The target is a bacterial YhcH/YjgK/YiaL family protein.

Target sequence: MAIFGKLDCIKNQIKEDNFQLAFNYLENISNDIFEIKNGDCVKELINENMFVLKQTYFSKPRSECFFESHKKYIDIQYIVKGSEIMDVSHIDDLEITEAYNEEKDFTKYSTKNEFSSLHIKEKELAIFYPSDGHQPCIKVDKTEQIYKVVIKISTNS

Starting nanobody, numbered sequentially along the chain like the target: DVQLVESGGGLVQPGGSLRLSCAYSGSTFGINSVDWYRQAPGKERELVAGINLGFGRFADSTNYADSVKGRFTISRDSAKNTVYLQMNSLKPEDTAVYYCNAKIRFKRGGRDYWGQGTQVTVSS

The two are predicted to dock like this:
Amino acid sequence: MAIFGKLDCIKNQIKEDNFQLAFNYLENISNDIFEIKNGDCVKELINENMFVLKQTYFSKPRSECFFESHKKYIDIQYIVKGSEIMDVSHIDDLEITEAYNEEKDFTKYSTKNEFSSLHIKEKELAIFYPSDGHQPCIKVDKTEQIYKVVIKISTNS
Amino acid sequence: DVQLVESGGGLVQPGGSLRLSCAYSGSTFGINSVDWYRQAPGKERELVAGINLGFGRFADSTNYADSVKGRFTISRDSAKNTVYLQMNSLKPEDTAVYYCNAKIRFKRGGRDYWGQGTQVTVSS
Repeated sequence: MAIFGKLDCIKNQIKEDNFQLAFNYLENISNDIFEIKNGDCVKELINENMFVLKQTYFSKPRSECFFESHKKYIDIQYIVKGSEIMDVSHIDDLEITEAYNEEKDFTKYSTKNEFSSLHIKEKELAIFYPSDGHQPCIKVDKTEQIYKVVIKISTNS
Repeated sequence: DVQLVESGGGLVQPGGSLRLSCAYSGSTFGINSVDWYRQAPGKERELVAGINLGFGRFADSTNYADSVKGRFTISRDSAKNTVYLQMNSLKPEDTAVYYCNAKIRFKRGGRDYWGQGTQVTVSS
């Protein structure tokens, strides 16, 4: 079940050790994220069960975005600068357009059905479990540059 | 530990082509990038081409030294854990030992891993 809200609030509700390590990382993000080139993704290891993707990109119209899900990892998607819409739907309500990719750990979907939409702002995050299909990167009003940290927590830890 | 093994070097005439391979193995989870460097006799080691490994929705991204842009192409076969450097239109000044390098990042610092190198000689 997807979870979203302010980091300051969520860290007091979710006490599991792996999530607490992730929230501590998010509270101490260094300014080097702003040096990443547009469209690039920088991977950092936290431990054997957890890694970070530091990302920047321009938000896009919903029609240029897609739903995805992950089997091996839980996503914590945290907005460092900017804002975006993230659509959410249970994977059973989505249609697979690209089969599960073992190497990159994702399945790609589309849908003609209704879905929920989250407006995620700076210092806010969404948590997506394997059954939470999500369509991020959507512009709110206009295209803007987004700086995002995604923390991947292994489902087998 | 990450192990890197280069192959595909050799002697080639000016204008010729070679394809270098860099196979990486061991603790490969977390490799952020794989790059090719070269070092000619009496010169410093220099970056030739690099590939930043994508994850999820992010594709791999590549970069090239100006001296090789348009002639060399770096690519990756993720199923084989191998990065390739296709070298076309080779010139005598491309003569060097070519090294593969892999980088893993942590919040503070990182680790570099190097292969032993493969010789490329472009005869005039």

All structures and binding outcomes here come from computational prediction, not from measurement.

## Position 56

What does the swap Gly56→Asn do in the binder's CDR2 loop?

Result: The variant is predicted to bind better and becomes the running best. Glycine only grazes target Lys104 and Phe106. Asn56 hydrogen-bonds to target His70 and Lys152 and to the backbone of Lys104 and Asp105. Its small amide can both donate and accept hydrogen bonds, which probably suits this polar site.

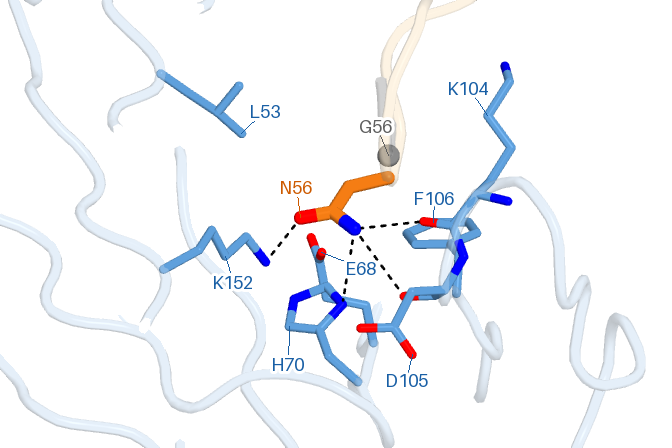
Gly56→Asn near target His70, Lys104, Asp105 and Lys152, with the old side chain gray, the new one orange and target residues blue. Here and below, any dashes link polar atoms that lie close in one sampled model; only those that persist from model to model count as bonds in the text.

## Position 29

How does Phe29→Tyr fare in CDR1?

Result: It scores about level with the running best and is not kept. Tyrosine retains the packing on target Leu45, Phe51 and Tyr73, reaches Glu48, and hydrogen-bonds to the backbone of Lys43 and Met50. These additions bring no clear predicted gain.

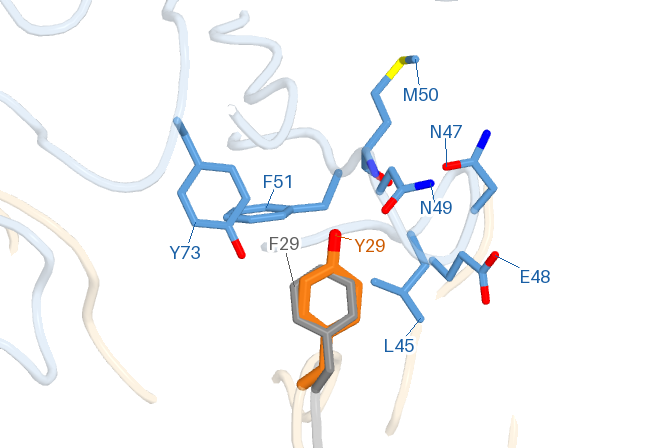
Phe29→Tyr beside target Leu45, Glu48, Met50, Phe51 and Tyr73.

## Positions 31, 56 and 105

What happens with Ile31→Asp in CDR1, Asn56→Trp in CDR2 and Arg105→Tyr in CDR3?

Result: The variant scores far below the running best and is dropped. No reliable binding arrangement emerges, so its contacts are unknown. Tryptophan could hardly reproduce the hydrogen bonds of Asn56, but any of the swaps may be responsible.

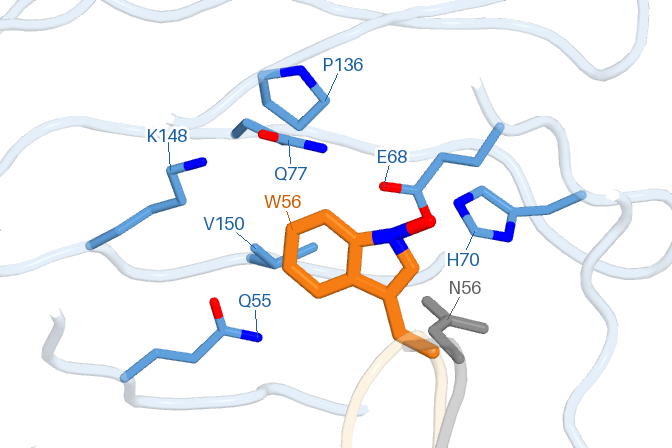
Asn56→Trp with target Gln55, Glu68, His70 and Pro136.

## Position 58

Does Phe58→Trp in CDR2 make a difference?

Result: Predicted binding is about the same, so Phe58 stays. Both rings lie against target Gly39, Asp40, Cys41 and Gln55, and the backbone hydrogen bond to Lys104 persists. Tryptophan also reaches target Tyr57, so there seems to be room for a larger ring but little reward.

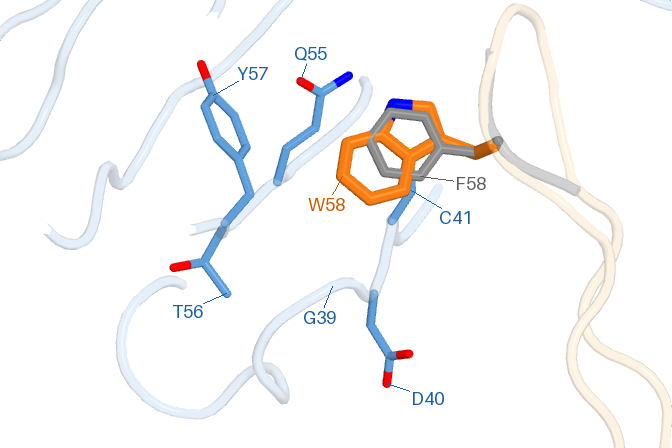
Phe58→Trp against target Gly39, Asp40, Cys41, Gln55 and Tyr57.

## Position 107

What follows from Lys107→Arg in CDR3?

Result: The variant roughly ties with the running best and is set aside. Either long, positive side chain rests on target Tyr25 and hydrogen-bonds to the backbone of Asn28. Binder Asn56 loses its hydrogen bond to target His70, at no evident cost.

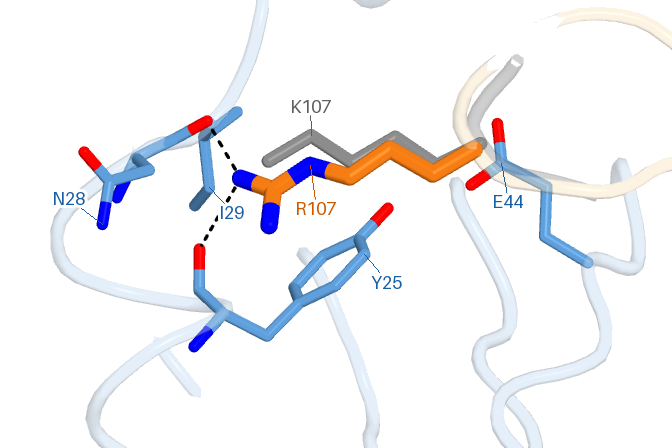
Lys107→Arg next to target Tyr25 and Asn28.

## Positions 57, 105 and 107

How do Arg57→Tyr in CDR2 and Arg105→Leu and Lys107→Met in CDR3 fare together?

Result: This variant is predicted to bind worse and is not kept. Tyr57 still touches target Phe66 but gives up the salt bridge to Glu68 and the packing on Phe106 and Pro136. Leu105 retains only its backbone bond to target Leu45, while Met107 trades the hydrogen bond to target Asn28 for contact with Ile46. Lost charge pairing is a plausible cause, though no swap is isolated.

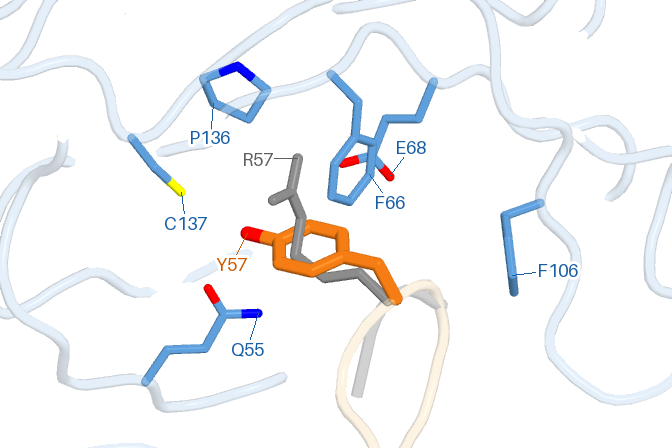
Arg57→Tyr among target Phe66, Glu68, Phe106 and Pro136.

## Positions 29, 52 and 106

What comes of combining Phe29→Tyr in CDR1, Asn52→Leu in CDR2 and Phe106→Tyr in CDR3?

Result: The combination scores above the running best and replaces it. Leu52 packs against target Asp40, where asparagine had no lasting contact. Tyr29 reaches target Glu48 and Lys43, Tyr106 stays on Leu45, and binder Arg105 gains a salt bridge to target Asp32. Since Tyr29 alone changed little, the added packing of Leu52 is a reasonable but unproven explanation.

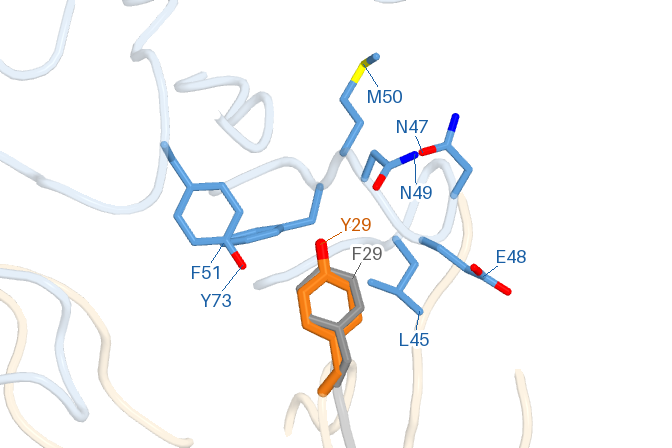
Phe29→Tyr with target Leu45, Glu48 and Phe51.

## Positions 30 and 56

What is the effect of Gly30→Asn in CDR1 with Asn56→Gly in CDR2?

Result: The pair scores below the running best and is discarded. Asn30 settles on target Leu45, while binder Tyr29 loses contact with Leu45 and Glu48. Gly56 forfeits the hydrogen bonds to target Lys104, Asp105 and Lys152, which probably matters given the earlier predicted gain from Asn56 alone.

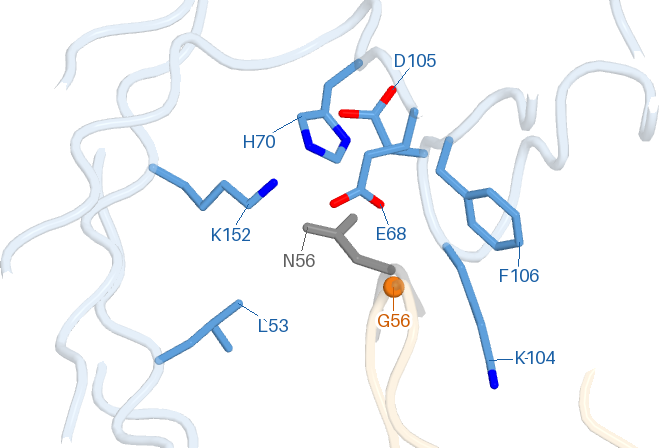
Asn56→Gly near target His70, Lys104, Asp105 and Lys152.

## Positions 55 and 105

How does the binder respond to Phe55→Pro in CDR2 and Arg105→Lys in CDR3?

Result: It is predicted to bind far worse, and neither swap is kept. Phe55 sits among target Phe51, Tyr73, Lys104 and Lys152, whereas proline touches Cys41 and Leu53 instead. Lys105 preserves arginine's contacts except the salt bridge to target Asp32. The missing ring, or proline's constraint on the loop, seems the likelier cause.

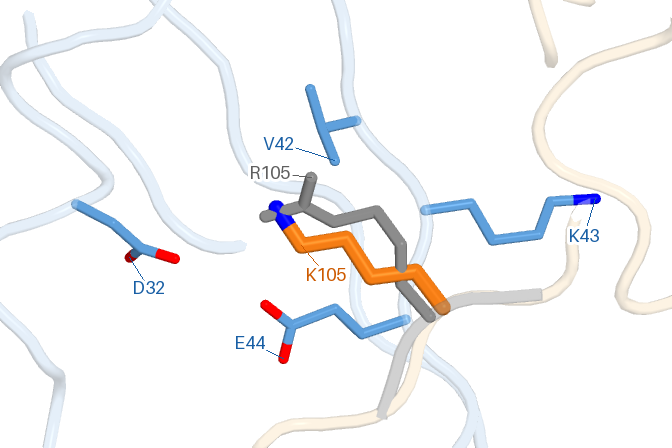
Arg105→Lys with target Asp32, Val42 and Glu44.

## Positions 54 and 58

What do Gly54→His and Phe58→Asn do within CDR2?

Result: They score far below the running best and are dropped. The binder adopts a different pose, with His54 against target Asn38, Gly39 and Tyr57. Asn58 leaves the ring's site around target Cys41 and Gln55 for Phe66, Glu68 and their neighbors. Added bulk at 54 or the lost ring at 58 could each unsettle the original fit.

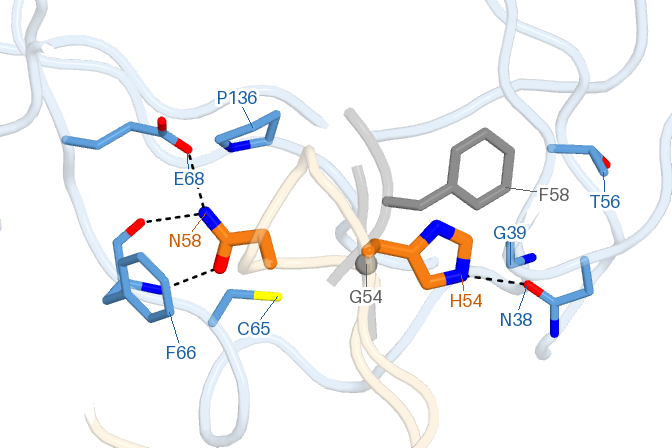
Phe58→Asn and Gly54→His near target Asn38, Gly39, Phe66 and Glu68, with the old binder laid onto the new pose.

## Positions 29, 52 and 56

What if Tyr29→Phe in CDR1 joins Leu52→Asn and Asn56→Gly in CDR2?

Result: Predicted binding is far worse, and the running best stands. These returns to the starting residues remove contact with target Glu48 at 29, packing on Asp40 at 52, and the hydrogen-bond network at 56. The drop exceeds that of the previous Gly56 variant, consistent with a contribution from Leu52.

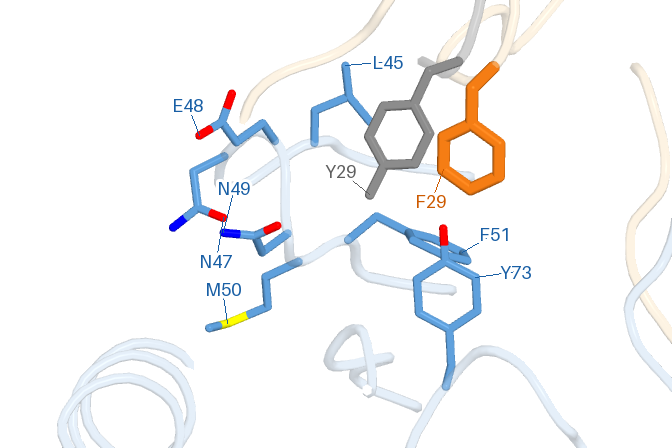
Tyr29→Phe beside target Leu45, Glu48 and Phe51.

## Positions 30 and 58

How do Gly30→Ser in CDR1 and Phe58→Tyr in CDR2 fare?

Result: The variant is predicted to bind worse and is set aside. Tyr58 keeps all of phenylalanine's contacts. Ser30 packs on target Leu45, and binder Tyr29 shifts from Leu45 and Glu48 toward target Lys72 and Glu102. A similar loss accompanied Asn30, suggesting that a side chain at 30 displaces its neighbor, although the new hydroxyl at 58 may also cost something.

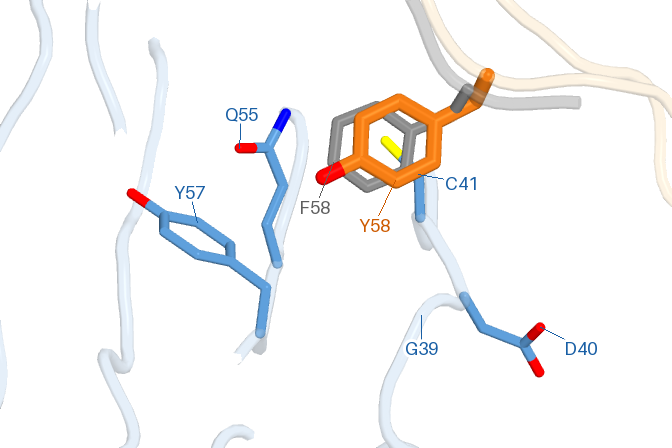
Phe58→Tyr against target Gly39, Asp40, Cys41 and Gln55.

## Positions 29, 105 and 106

What does Tyr29→Phe in CDR1 do alongside Arg105→Ala and Tyr106→Phe in CDR3?

Result: This set scores below the running best and is not kept. Both phenylalanines still pack on target Leu45, though Phe29 exchanges Glu48 for Tyr73. Ala105 holds the backbone bond to Leu45 but loses target Val42 and the Asp32 salt bridge. Shortening 105 is the largest chemical change and may explain the decline.

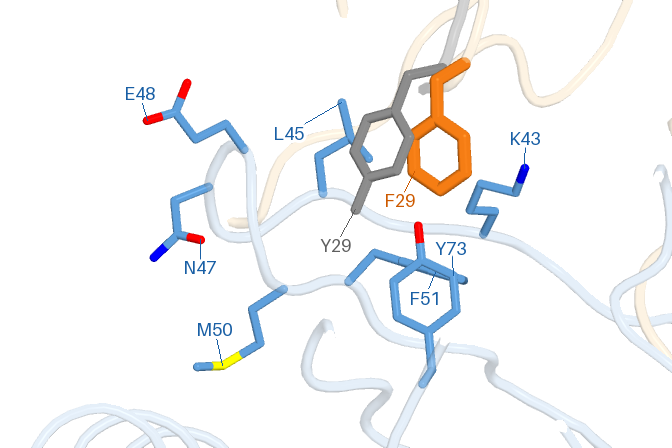
Tyr29→Phe with target Lys43, Leu45, Phe51 and Tyr73.

## Positions 29, 56 and 58

What happens when Tyr29→Trp in CDR1 accompanies Asn56→Tyr and Phe58→Ala in CDR2?

Result: The variant is predicted to bind far worse and is discarded. Trp29 keeps tyrosine's contacts. Tyr56 leans on target Glu68 and His70 without asparagine's hydrogen bonds, and Ala58 only brushes Gly39 and Cys41. Binder Phe55 also loses target Lys104 and Lys152, so the damage appears concentrated in CDR2.

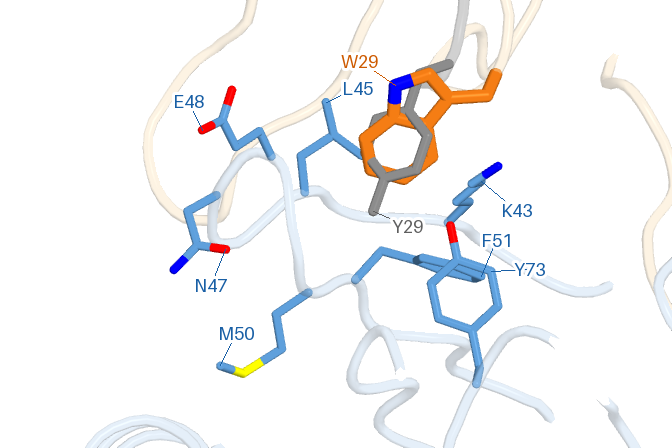
Tyr29→Trp near target Lys43, Leu45, Glu48 and Phe51.

## Positions 29, 58 and 106

How does a variant with Tyr29→Phe in CDR1, Phe58→His in CDR2 and Tyr106→Ala in CDR3 compare?

Result: It scores below the running best, which remains in place. Phe29 again trades target Glu48 for Tyr73. His58 holds target Cys41 and Gln55 but not Gly39 or Asp40, and Ala106 scarcely reaches Leu45. The smaller side chains at 58 and 106 probably cover too little surface.

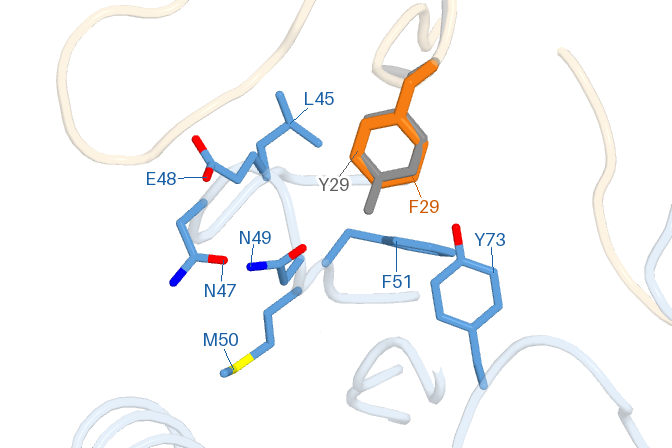
Tyr29→Phe among target Leu45, Glu48, Phe51 and Tyr73.

## Positions 54 and 55

What follows from Gly54→Lys and Phe55→Asn in CDR2?

Result: The pair scores far below the running best and is dropped. Lys54 forms a salt bridge with target Asp40, but binder Leu52 loses its contact there. Asn55 makes only glancing contacts where phenylalanine packed on target Phe51, Tyr73, Lys104 and Lys152. The new charge pair apparently cannot make up for the lost packing.

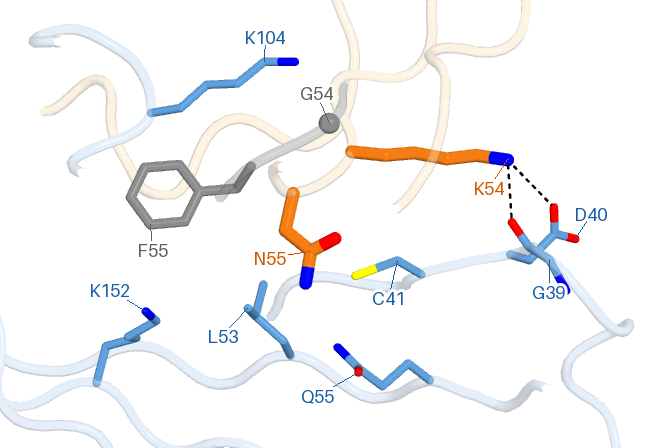
Phe55→Asn and Gly54→Lys with target Gly39, Asp40, Lys104 and Lys152.

## Positions 32 and 106

What do Asn32→Ser in CDR1 and Tyr106→Leu in CDR3 bring?

Result: The variant is predicted to bind better and becomes the running best. Ser32 keeps the hydrogen bond to the backbone of target Lys43 and now also packs against that residue, while Leu106 stays on Leu45. Binder Leu52 gains target Val42, and binder Lys107 adds a backbone bond to target Glu44. Binder Arg105 loses its salt bridge to target Asp32, so that pairing looks dispensable. The smaller side chains may allow a closer fit, but neither can be credited alone.

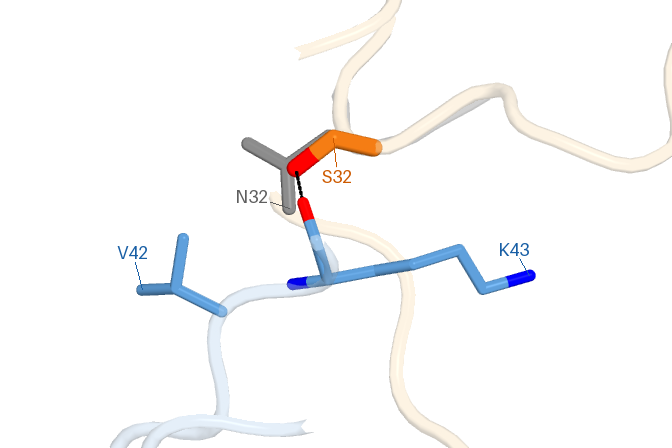
Asn32→Ser beside target Val42 and Lys43.

## What the target wants

The best design overall carries Phe29→Tyr, Asn32→Ser, Asn52→Leu, Gly56→Asn and Phe106→Leu. It is predicted to bind far better than the start, with a confidently modelled interface.

Final sequence: DVQLVESGGGLVQPGGSLRLSCAYSGSTYGISSVDWYRQAPGKERELVAGILLGFNRFADSTNYADSVKGRFTISRDSAKNTVYLQMNSLKPEDTAVYYCNAKIRLKRGGRDYWGQGTQVTVSS

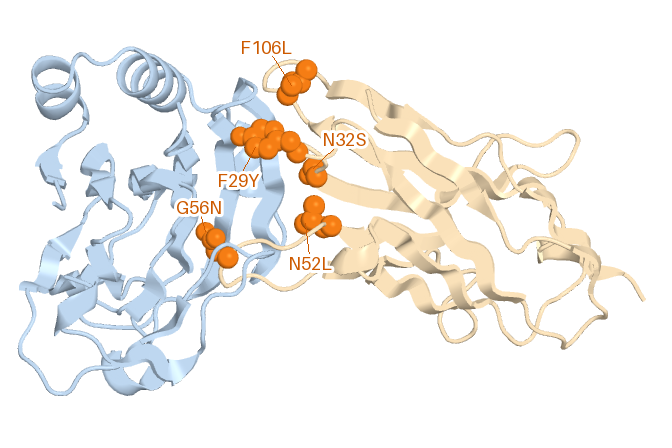
The final complex, with the target pale blue, the binder pale orange and side chains that differ from the start as orange spheres.

In CDR2, the predictions favor asparagine at 56, hydrogen-bonding to target Lys104, Asp105 and Lys152, the only improvement shown by a single swap. They also favor phenylalanine at 55 against target Phe51 and Tyr73, and phenylalanine or tryptophan at 58 over Gly39 to Cys41. Evidence from combined swaps supports leucine at 52 on target Asp40 and Val42, and arginine at 57 paired with Glu68.

Around target Lys43 and Leu45, the favored binder has an aromatic ring at 29, a small hydrogen-bonding residue at 32, arginine at 105 and a sizeable hydrophobic side chain such as leucine at 106. Lysine and arginine score alike at 107, beside target Tyr25 and Asn28.

The predictions argue against replacing the glycines at 30 and 54, putting glycine or a bulky ring at 56, or shrinking the rings at 55 and 58, although these warnings rest mostly on swaps made in combination.